A binder to this site on a DUF4258 domain-containing protein has to cover leucine and aromatic side chains while accommodating the charged groups and exposed backbone around them. The binder here is a nanobody, and the target sequence may represent a single domain. Every structure and binding outcome below comes from prediction, with no experimental measurement.

Target: MTELRYHMEPVMDLSDSVYYRNYRLTRHSIERYIERIGSDLGNMIADLDSSWLFDARNKRAARKVSASVYKSEQSGGWALTNGNAVFIVMPENKRHVIVTTLLMEGFK

Starting nanobody: EVQLVESGGGLVQAGGSLRLSCVASGIGANINYMAWYRQPPGNERDWVATILYENINYADSVKGRFTVSRDNAKNTLYLQMNSLEPEDTATYYCWDLSRQIWGQGTLVTVSS

Co-folded model of the target and the binder:
């Protein structure tokens, strides 16, 4: 039986990570979302729900954002985006982990 | 809807080889953005490989022994496993990065 749990609703653990669907949102990624996107956890969940796989050929992405995604991909990761927020995803041992959040345009 | 079905698991001796398949079916199915994971008995699921179209990356523990390939005409992703060790014993899963779905898994048992 797989222990990679699916959470229909966000659930916070004692380390302030949030589990949602097949993902773990780290405290760091939430802090970066709030700081860089200028919004809250509820909207982060909504943005994740509306996200699609980041295309490395995306011309709107700042070079720093594209470079960060590329670096993640070299370690087996990927990224999700809703056109504004970019969520860096790493295939860590227990879950698909959202390790940080970037702004597509690259400032903040 | 898209479905993923893994197959090819079984019993194999240490040092042996095995090839797993992951077949994607349904309208719009493809195998361009995928990952392989494995879950050893009694342990949590571990990452094995990520496939981003032509870019394929492997976990250090399998690098050089496992190779990903695919047959786009059959919408089938393969995991060729060579030089198998008892530590490779696990249920192997494929994951679709775009659709965010798992396959059902296929069990690989490596005997000493």
């Amino acid at each position: 039986m797989t222990e990679l749990r699916y959470h229909m609703e966000p659930v916070m653990d004692l380390s302030d990570s949030v589990y949602y669907r097949n993902y773990r949102l780290t405290r760091h990624s939430i802090e970066r979302y709030i700081e860089r996107i200028g919004s809250d956890l509820g909207n982060m969940i909504a943005d994740l729900d509306s996200s699609w796989l980041f295309d490395a050929r995306n011309k709107r992405a700042a070079r720093k954002v594209s470079a960060s995604v590329y670096k993640s991909e070299q370690s087996g990761g990927w990224a999700l985006t809703n056109g504004n927020a970019v969520f860096i995803v790493m295939p860590e041992n227990k879950r698909h982990v959202i390790v940080t959040t970037l702004l597509m345009e690259g400032f903040k | 809807e898209v479905q993923l079905v893994e197959s090819g698991g079984g019993l194999v001796q240490a040092g042996g080889s095995l090839r797993l398949s992951c077949v994607a079916s349904g309208i719009g199915a493809n195998i361009n953005y995928m990952a392989w994971y494995r879950q050893p008995p009694g342990n949590e699921r571990d990452w094995v490989a990520t496939i981003l179209y032509e870019n394929i990356n492997y976990a250090d523990s399998v690098k050089g022994r496992f190779t990903v390939s695919r047959d786009n005409a059959k919408n089938t992703l393969y995991l060729q496993m060579n030089s198998l060790e008892p530590e490779d014993t696990a249920t192997y899963y494929c994951w679709d990065l775009s659709r965010q779905i798992w396959g059902q898994g296929t069990l690989v048992t490596v005997s000493s």

Residues are numbered sequentially along each chain, not by an antibody scheme. All mutations are in the nanobody. Each variant is built on and compared with the reference, the best design so far, which is initially the starting sequence.

The first variant is N55S+L97Q. Asn55 in CDR2 grazes target Glu73 and Gln74, while Leu97 in CDR3 rests against target Leu53 and Trp78. The pair is predicted to weaken binding greatly, and no reliable complex emerges. A polar amide may suit that hydrophobic patch poorly, although Ser55 could also contribute.

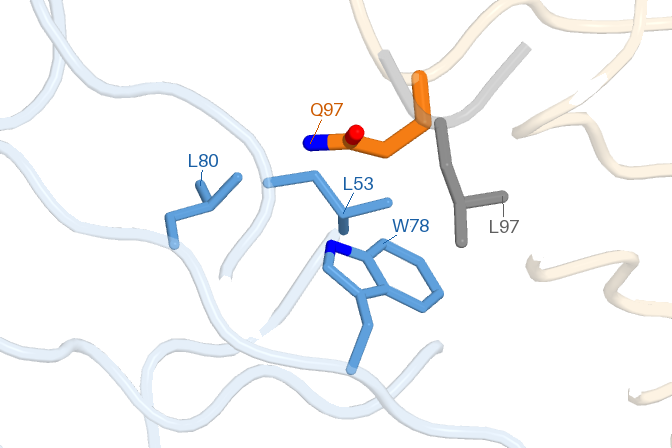
L97Q beside target Leu53, Trp78 and Leu80, with the old side chain gray, the new one orange and target residues blue. The close-ups each come from a single predicted structure, whose polar contacts are dashed; a bond that most other predictions lack is treated as absent in the text.

In T50K+L52F+S98T, Thr50 of CDR2 starts out hydrogen-bonded to the backbone of target Gly76, Leu52 lies against target Glu73, and Ser98 of CDR3 brushes target Leu53. By the model, this variant is much less likely to bind. Its placement is uncertain, but lysine plausibly fits badly where a short hydroxyl side chain meets the backbone.

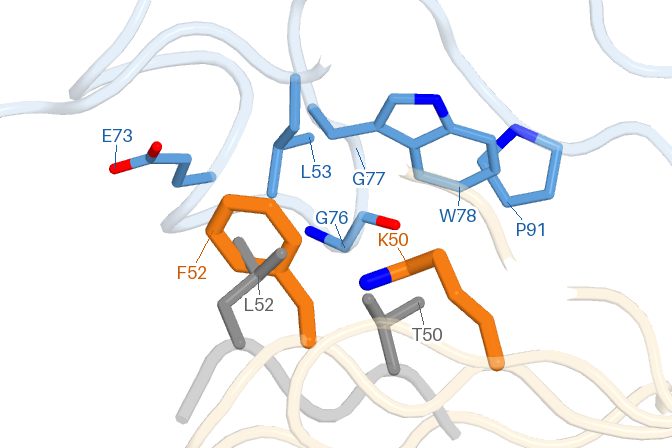
T50K and L52F near target Glu73, Gly76 and Trp78.

L52K+W95F replaces the leucine beside target Glu73 and the CDR3 tryptophan that contacts target Asn22 and His96. Predicted affinity is essentially unchanged, so the reference stays. Lys52 forms a salt bridge with Glu73, and Phe95 meets target Trp78 and His96. The nanobody also shifts: its Trp47 reaches target Ser75, but Tyr37 leaves His96 and Thr50 loses its hydrogen bond. Gains and losses may cancel.

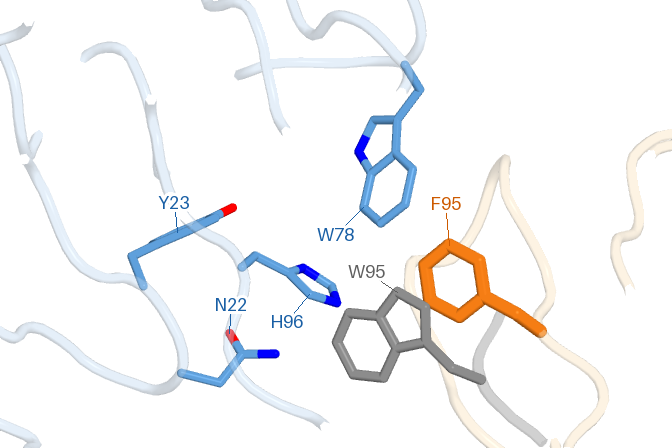
W95F among target Asn22, Tyr23, Trp78 and His96.

Y33M+L52I+S98V alters Tyr33 in CDR1 and Ser98, both touching target Leu53, along with Leu52 next to target Glu73. A large reduction in affinity is expected. The model cannot place this nanobody convincingly, so the cause is unresolved, though none of the replacements offers Glu73 a polar partner.

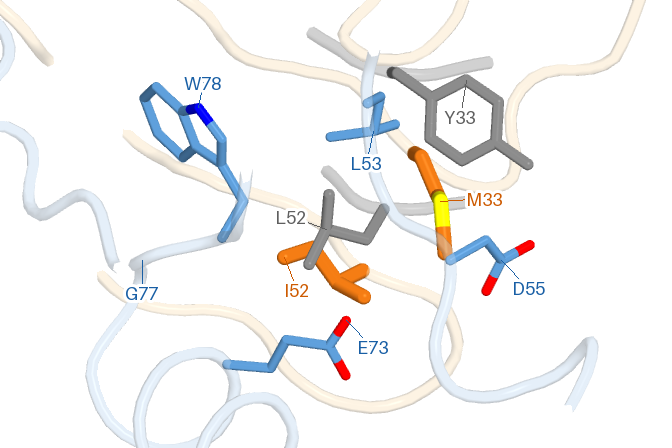
L52I and Y33M near target Leu53, Glu73 and Trp78.

Y33M+L97F+Q100L changes Tyr33 and Leu97, which contact target Leu53, and Gln100 in CDR3, which hydrogen-bonds to target Tyr23. Binding is predicted to weaken sharply, with no dependable pose. Leucine cannot make the glutamine's hydrogen bond, and phenylalanine may crowd the space that Leu97 fills.

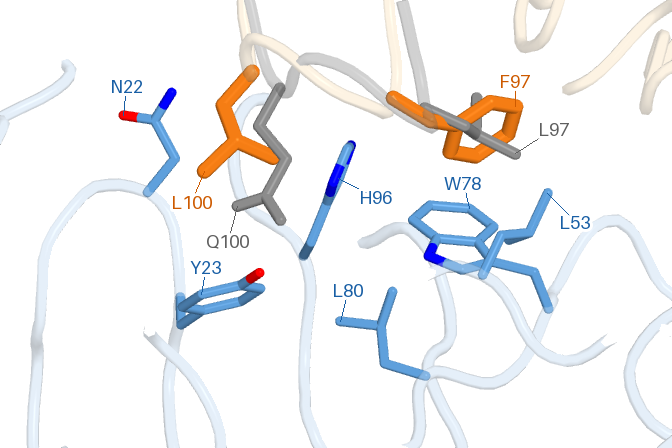
Q100L and L97F near target Tyr23, Leu53, Trp78 and Leu80.

L52H+S98R replaces the leucine against target Glu73 and the serine at the edge of target Leu53. It is expected to enhance affinity and becomes the reference. His52 keeps the contact with Glu73 and adds a hydrogen bond, while Arg98 lies against Leu53. Elsewhere, nanobody Glu44 pairs with target Arg5, Asn55 bonds to the Glu73 backbone, and Asn57 reaches target Gly76. Histidine probably suits a carboxylate better than leucine does, but the two mutations share the credit.

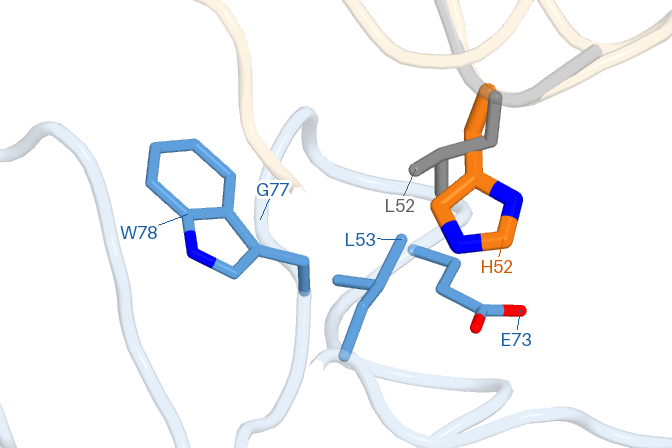
L52H beside target Leu53, Glu73 and Trp78.

N32D+M34A+E54D involves two CDR1 residues and one in CDR2, none in steady contact with the target. The model rates the variant far less likely to bind and finds no settled complex. Contacts do not explain this. Position 34 usually points into a nanobody's core, so alanine might undermine support for CDR1.

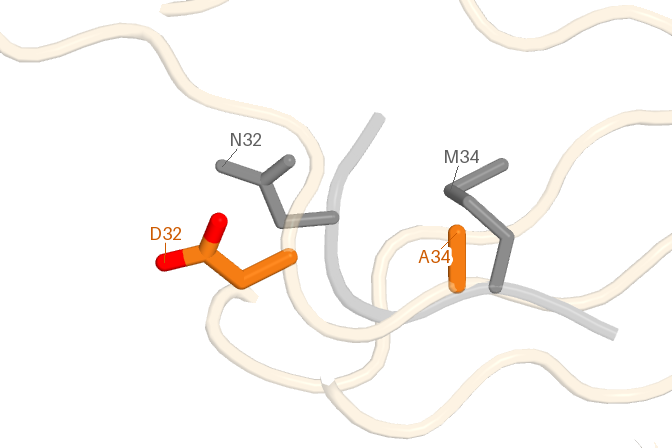
N32D and M34A, with no target residue close enough to be drawn.

In W95N+R98W, the outgoing tryptophan touches target Asn22, Trp78 and His96, and the arginine touches target Leu53. These mutations are expected to reduce affinity severely, and the binding geometry becomes uncertain. Asparagine probably leaves much of the tryptophan's space empty, which a ring added at 98 may be unable to make up for.

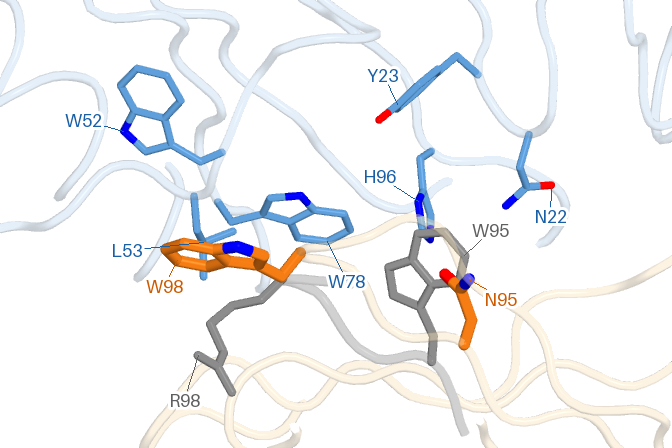
W95N and R98W near target Asn22, Leu53, Trp78 and His96.

G28N+N30G exchanges glycine and asparagine at two CDR1 positions that lack persistent target contacts. Much weaker binding is predicted, without a credible pose. No direct interaction accounts for the loss, though moving a glycine can change which loop shapes are accessible.

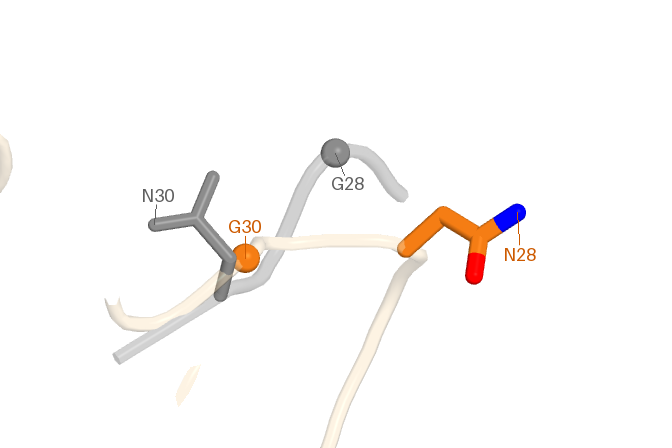
G28N and N30G, with no target residue within drawing range.

W95I+R98L+Q100I makes three CDR3 residues aliphatic: Trp95 against target Asn22, Trp78 and His96, Arg98 against target Leu53, and Gln100 bonded to target Tyr23. Binding becomes far less likely by the model, which gives no trustworthy arrangement. Hydrophobicity alone seems a poor substitute for a flat ring and a hydrogen-bonding amide.

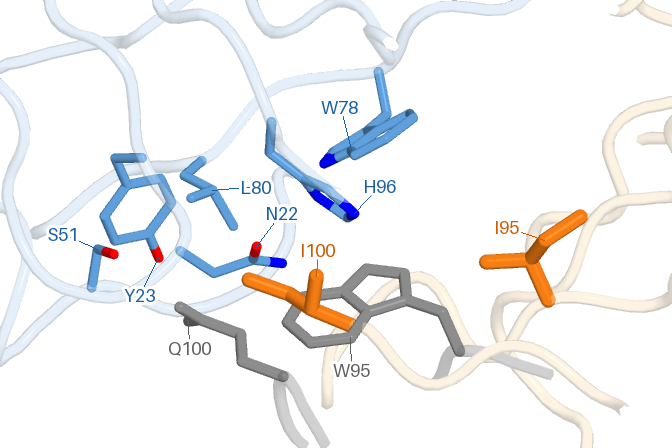
Q100I and W95I near target Tyr23, Trp78, Leu80 and His96.

N55S+W95M+L97R replaces Asn55, now bonded to the backbone of target Glu73, and Trp95 and Leu97, which both contact target Trp78. Expected affinity drops steeply, and the complex is poorly defined. Possible causes include the shorter reach of serine, the loss of the ring, and a charge placed on a hydrophobic patch.

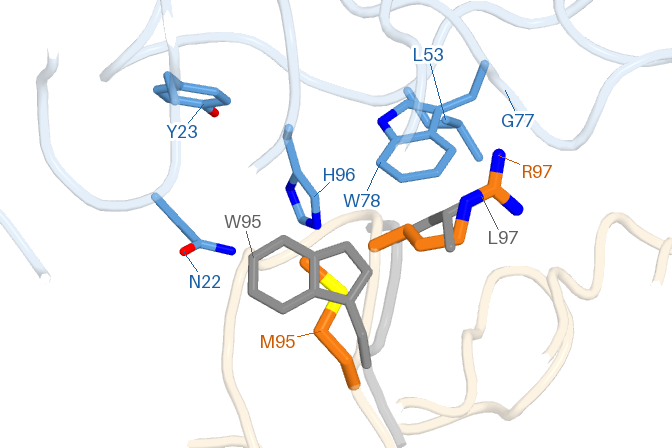
L97R and W95M near target Leu53, Trp78 and His96.

N55T+Q100L changes two amides, which hydrogen-bond to the backbone of target Glu73 and to target Tyr23, respectively. The variant is predicted to weaken binding substantially and cannot be positioned reliably. These polar contacts may help align the loops, but their separate importance is unknown.

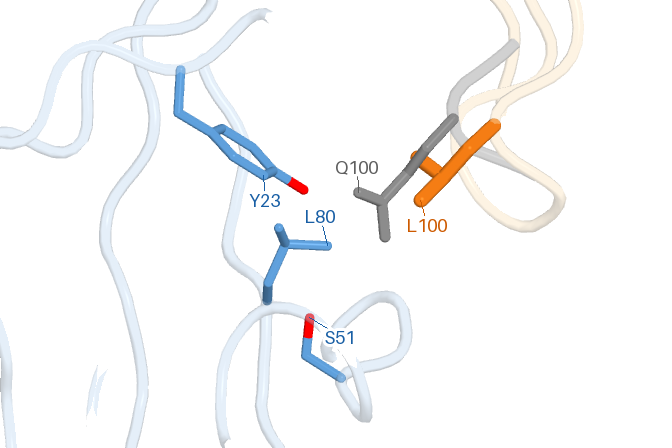
Q100L beside target Tyr23, Ser51 and Leu80.

In H52F+N57T+L97R, the original His52 bonds to target Glu73, Asn57 touches target Gly76, and Leu97 covers target Leu53 and Trp78. The model makes binding much less likely and yields no clear pose. Phenylalanine cannot donate histidine's hydrogen bond, and arginine again puts a charge at the hydrophobic patch.

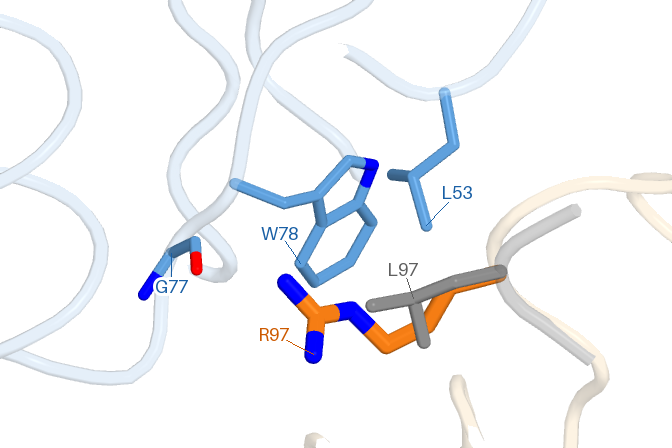
L97R near target Leu53 and Trp78, with the variant overlaid on the earlier design's pose.

T50I+L97Y+Q100N affects the threonine bonded to the backbone of target Gly76, the leucine on target Leu53 and Trp78, and the glutamine bonded to target Tyr23. It is expected to reduce affinity greatly, leaving the pose unresolved. Isoleucine lacks the hydroxyl, tyrosine may be too bulky, and asparagine may be too short.

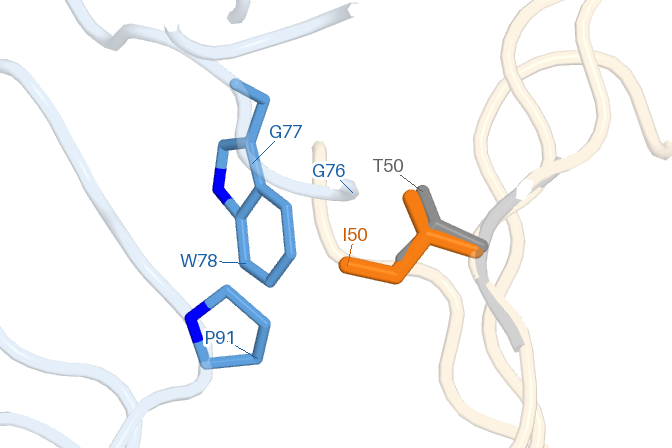
T50I near target Gly76, Trp78 and Pro91, with the variant overlaid on the earlier design's pose.

N32D+Y33S+Y53G changes Tyr33, which lies on target Leu53, and nanobody Asn32 and Tyr53, which have no steady contacts. Binding is predicted to strengthen, and this variant becomes the reference. Ser33 only skims Leu53, which His52 now contacts, while Asp32 and Gly53 make no lasting contact. Asn55 trades the Glu73 backbone for target Gln74, and Gln100 reaches target Leu80. Removing two large rings may let the loops settle more closely. Asp32 is evidently acceptable in this setting.

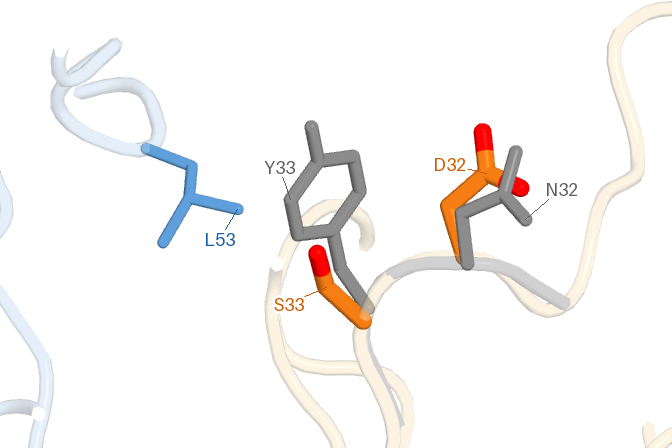
Y33S and N32D near target Leu53.

N30G+E54D+R98Q alters Asn30 and Glu54, both without steady contacts, and Arg98 on target Leu53. The variant is more likely to bind, by the model, and is carried forward as the reference. Gln98 keeps the Leu53 contact, and Gly30 and Asp54 gain none, so these contacts do not explain the improvement. N30G and E54D each appeared in an unfavorable combination earlier, which casts suspicion on G28N and M34A, although the background has also changed.

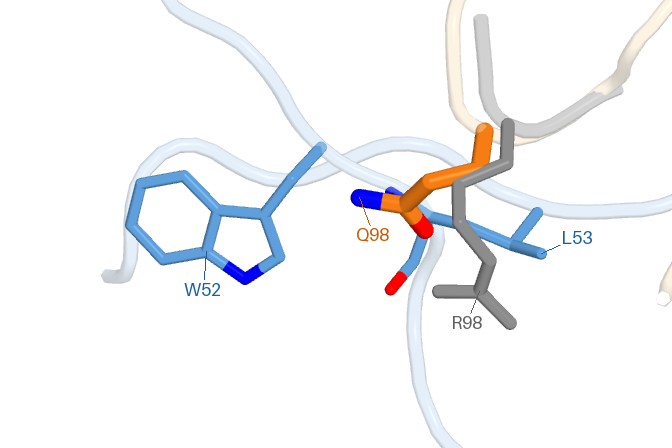
R98Q beside target Trp52 and Leu53.

G30N+Q100K restores asparagine at a non-contacting position and replaces Gln100, which now bonds to target Tyr23 and Ser51 and touches target Leu80. Affinity is expected to fall. Lys100 keeps Ser51 and Leu80 and bonds to the backbone of target Leu48, but loses Tyr23. Nanobody Thr50 and His52 also lose contact with target Trp78. Lysine may seat the nanobody less well, though Asn30 could be responsible too.

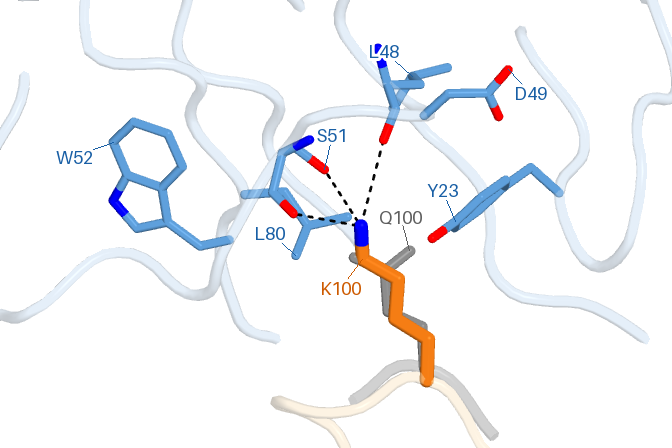
Q100K among target Tyr23, Leu48, Ser51 and Leu80.

G30N+G53Y+Q98R reverts two glycines without steady contacts and the glutamine on target Leu53. The reversions are predicted to weaken binding. Nanobody Tyr53 touches target Arg57 and Arg98 keeps Leu53, but Thr50 loses target Trp78. Both variants with G30N lose this contact, suggesting an indirect role for Gly30, although neither isolates it.

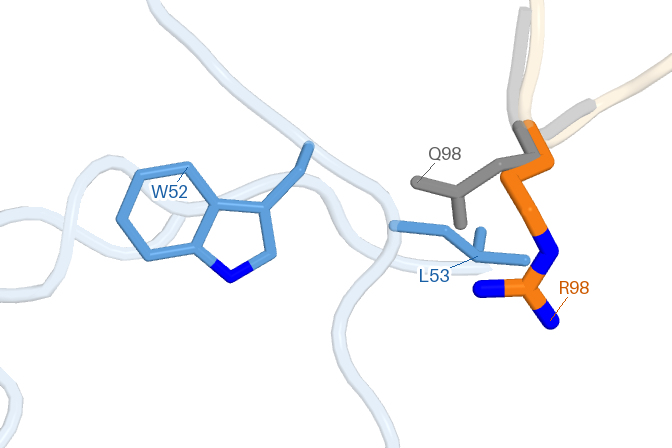
Q98R next to target Trp52 and Leu53.

H52F+N57A replaces His52, which bonds to target Glu73 and touches target Leu53 and Trp78, and Asn57, which bonds to the backbone of target Gln74 and touches target Ser75 and Gly76. This variant is far less likely to bind, by the model, and has no well-supported pose. Both side chains lose their hydrogen-bonding groups, which probably loosens CDR2's hold on this stretch.

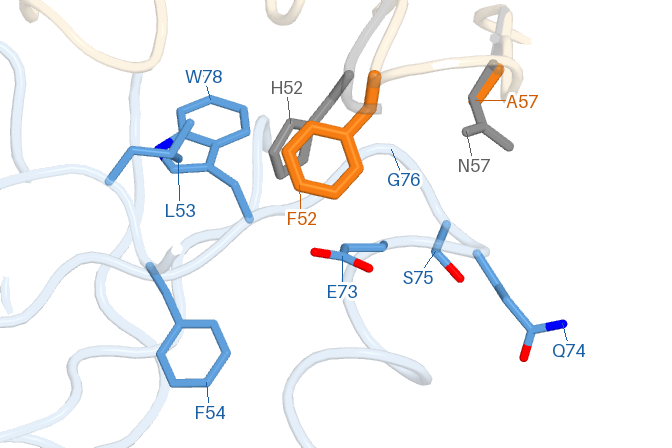
H52F and N57A near target Leu53, Glu73, Gln74, Gly76 and Trp78.

The best design overall is the reference established by N30G+E54D+R98Q. Relative to the start it carries N30G+N32D+Y33S+L52H+Y53G+E54D+S98Q and is expected to enhance affinity greatly, although its modelled interface is only moderately certain.

Final nanobody: EVQLVESGGGLVQAGGSLRLSCVASGIGAGIDSMAWYRQPPGNERDWVATIHGDNINYADSVKGRFTVSRDNAKNTLYLQMNSLEPEDTATYYCWDLQRQIWGQGTLVTVSS

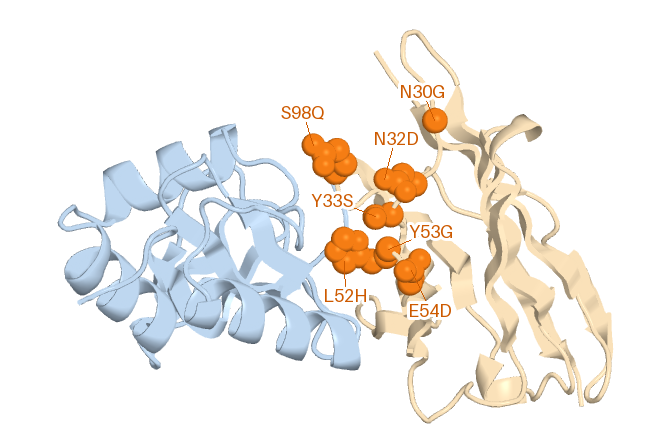
The final complex, with the target pale blue, the nanobody pale orange and side chains that differ from the start as orange spheres.

The predictions favor a hydrophobic center with well-placed polar groups around it. In CDR3, that means leucine at 97 against target Leu53 and Trp78, and an aromatic ring at 95 against target Trp78 and His96. Glutamine is favored at 100 for target Tyr23 and Ser51, and fits at 98 beside Leu53. In CDR2, the favored set is Thr50 for the backbone of target Gly76, histidine at 52 for target Glu73, and asparagines at 55 and 57 for target Gln74. Small residues at nanobody positions 30, 33 and 53 accompany the gains.

The framework also carries the modelled interface, though it is never varied. Its Tyr37 and Trp102 meet target His96, Trp47 covers target Gly76 and Pro91, and Glu44 and Asp46 pair with target Arg5 and Lys94, respectively.

The predictions argue against non-aromatic residues at 95, polar or aromatic residues at 97, phenylalanine at 52, aliphatic residues at 100, and replacing Thr50, Asn55 or Asn57. Changes at Gly28 and Met34 also warrant caution. Because every variant combines mutations, these preferences are inferred from patterns across variants, and none is established for a single position alone.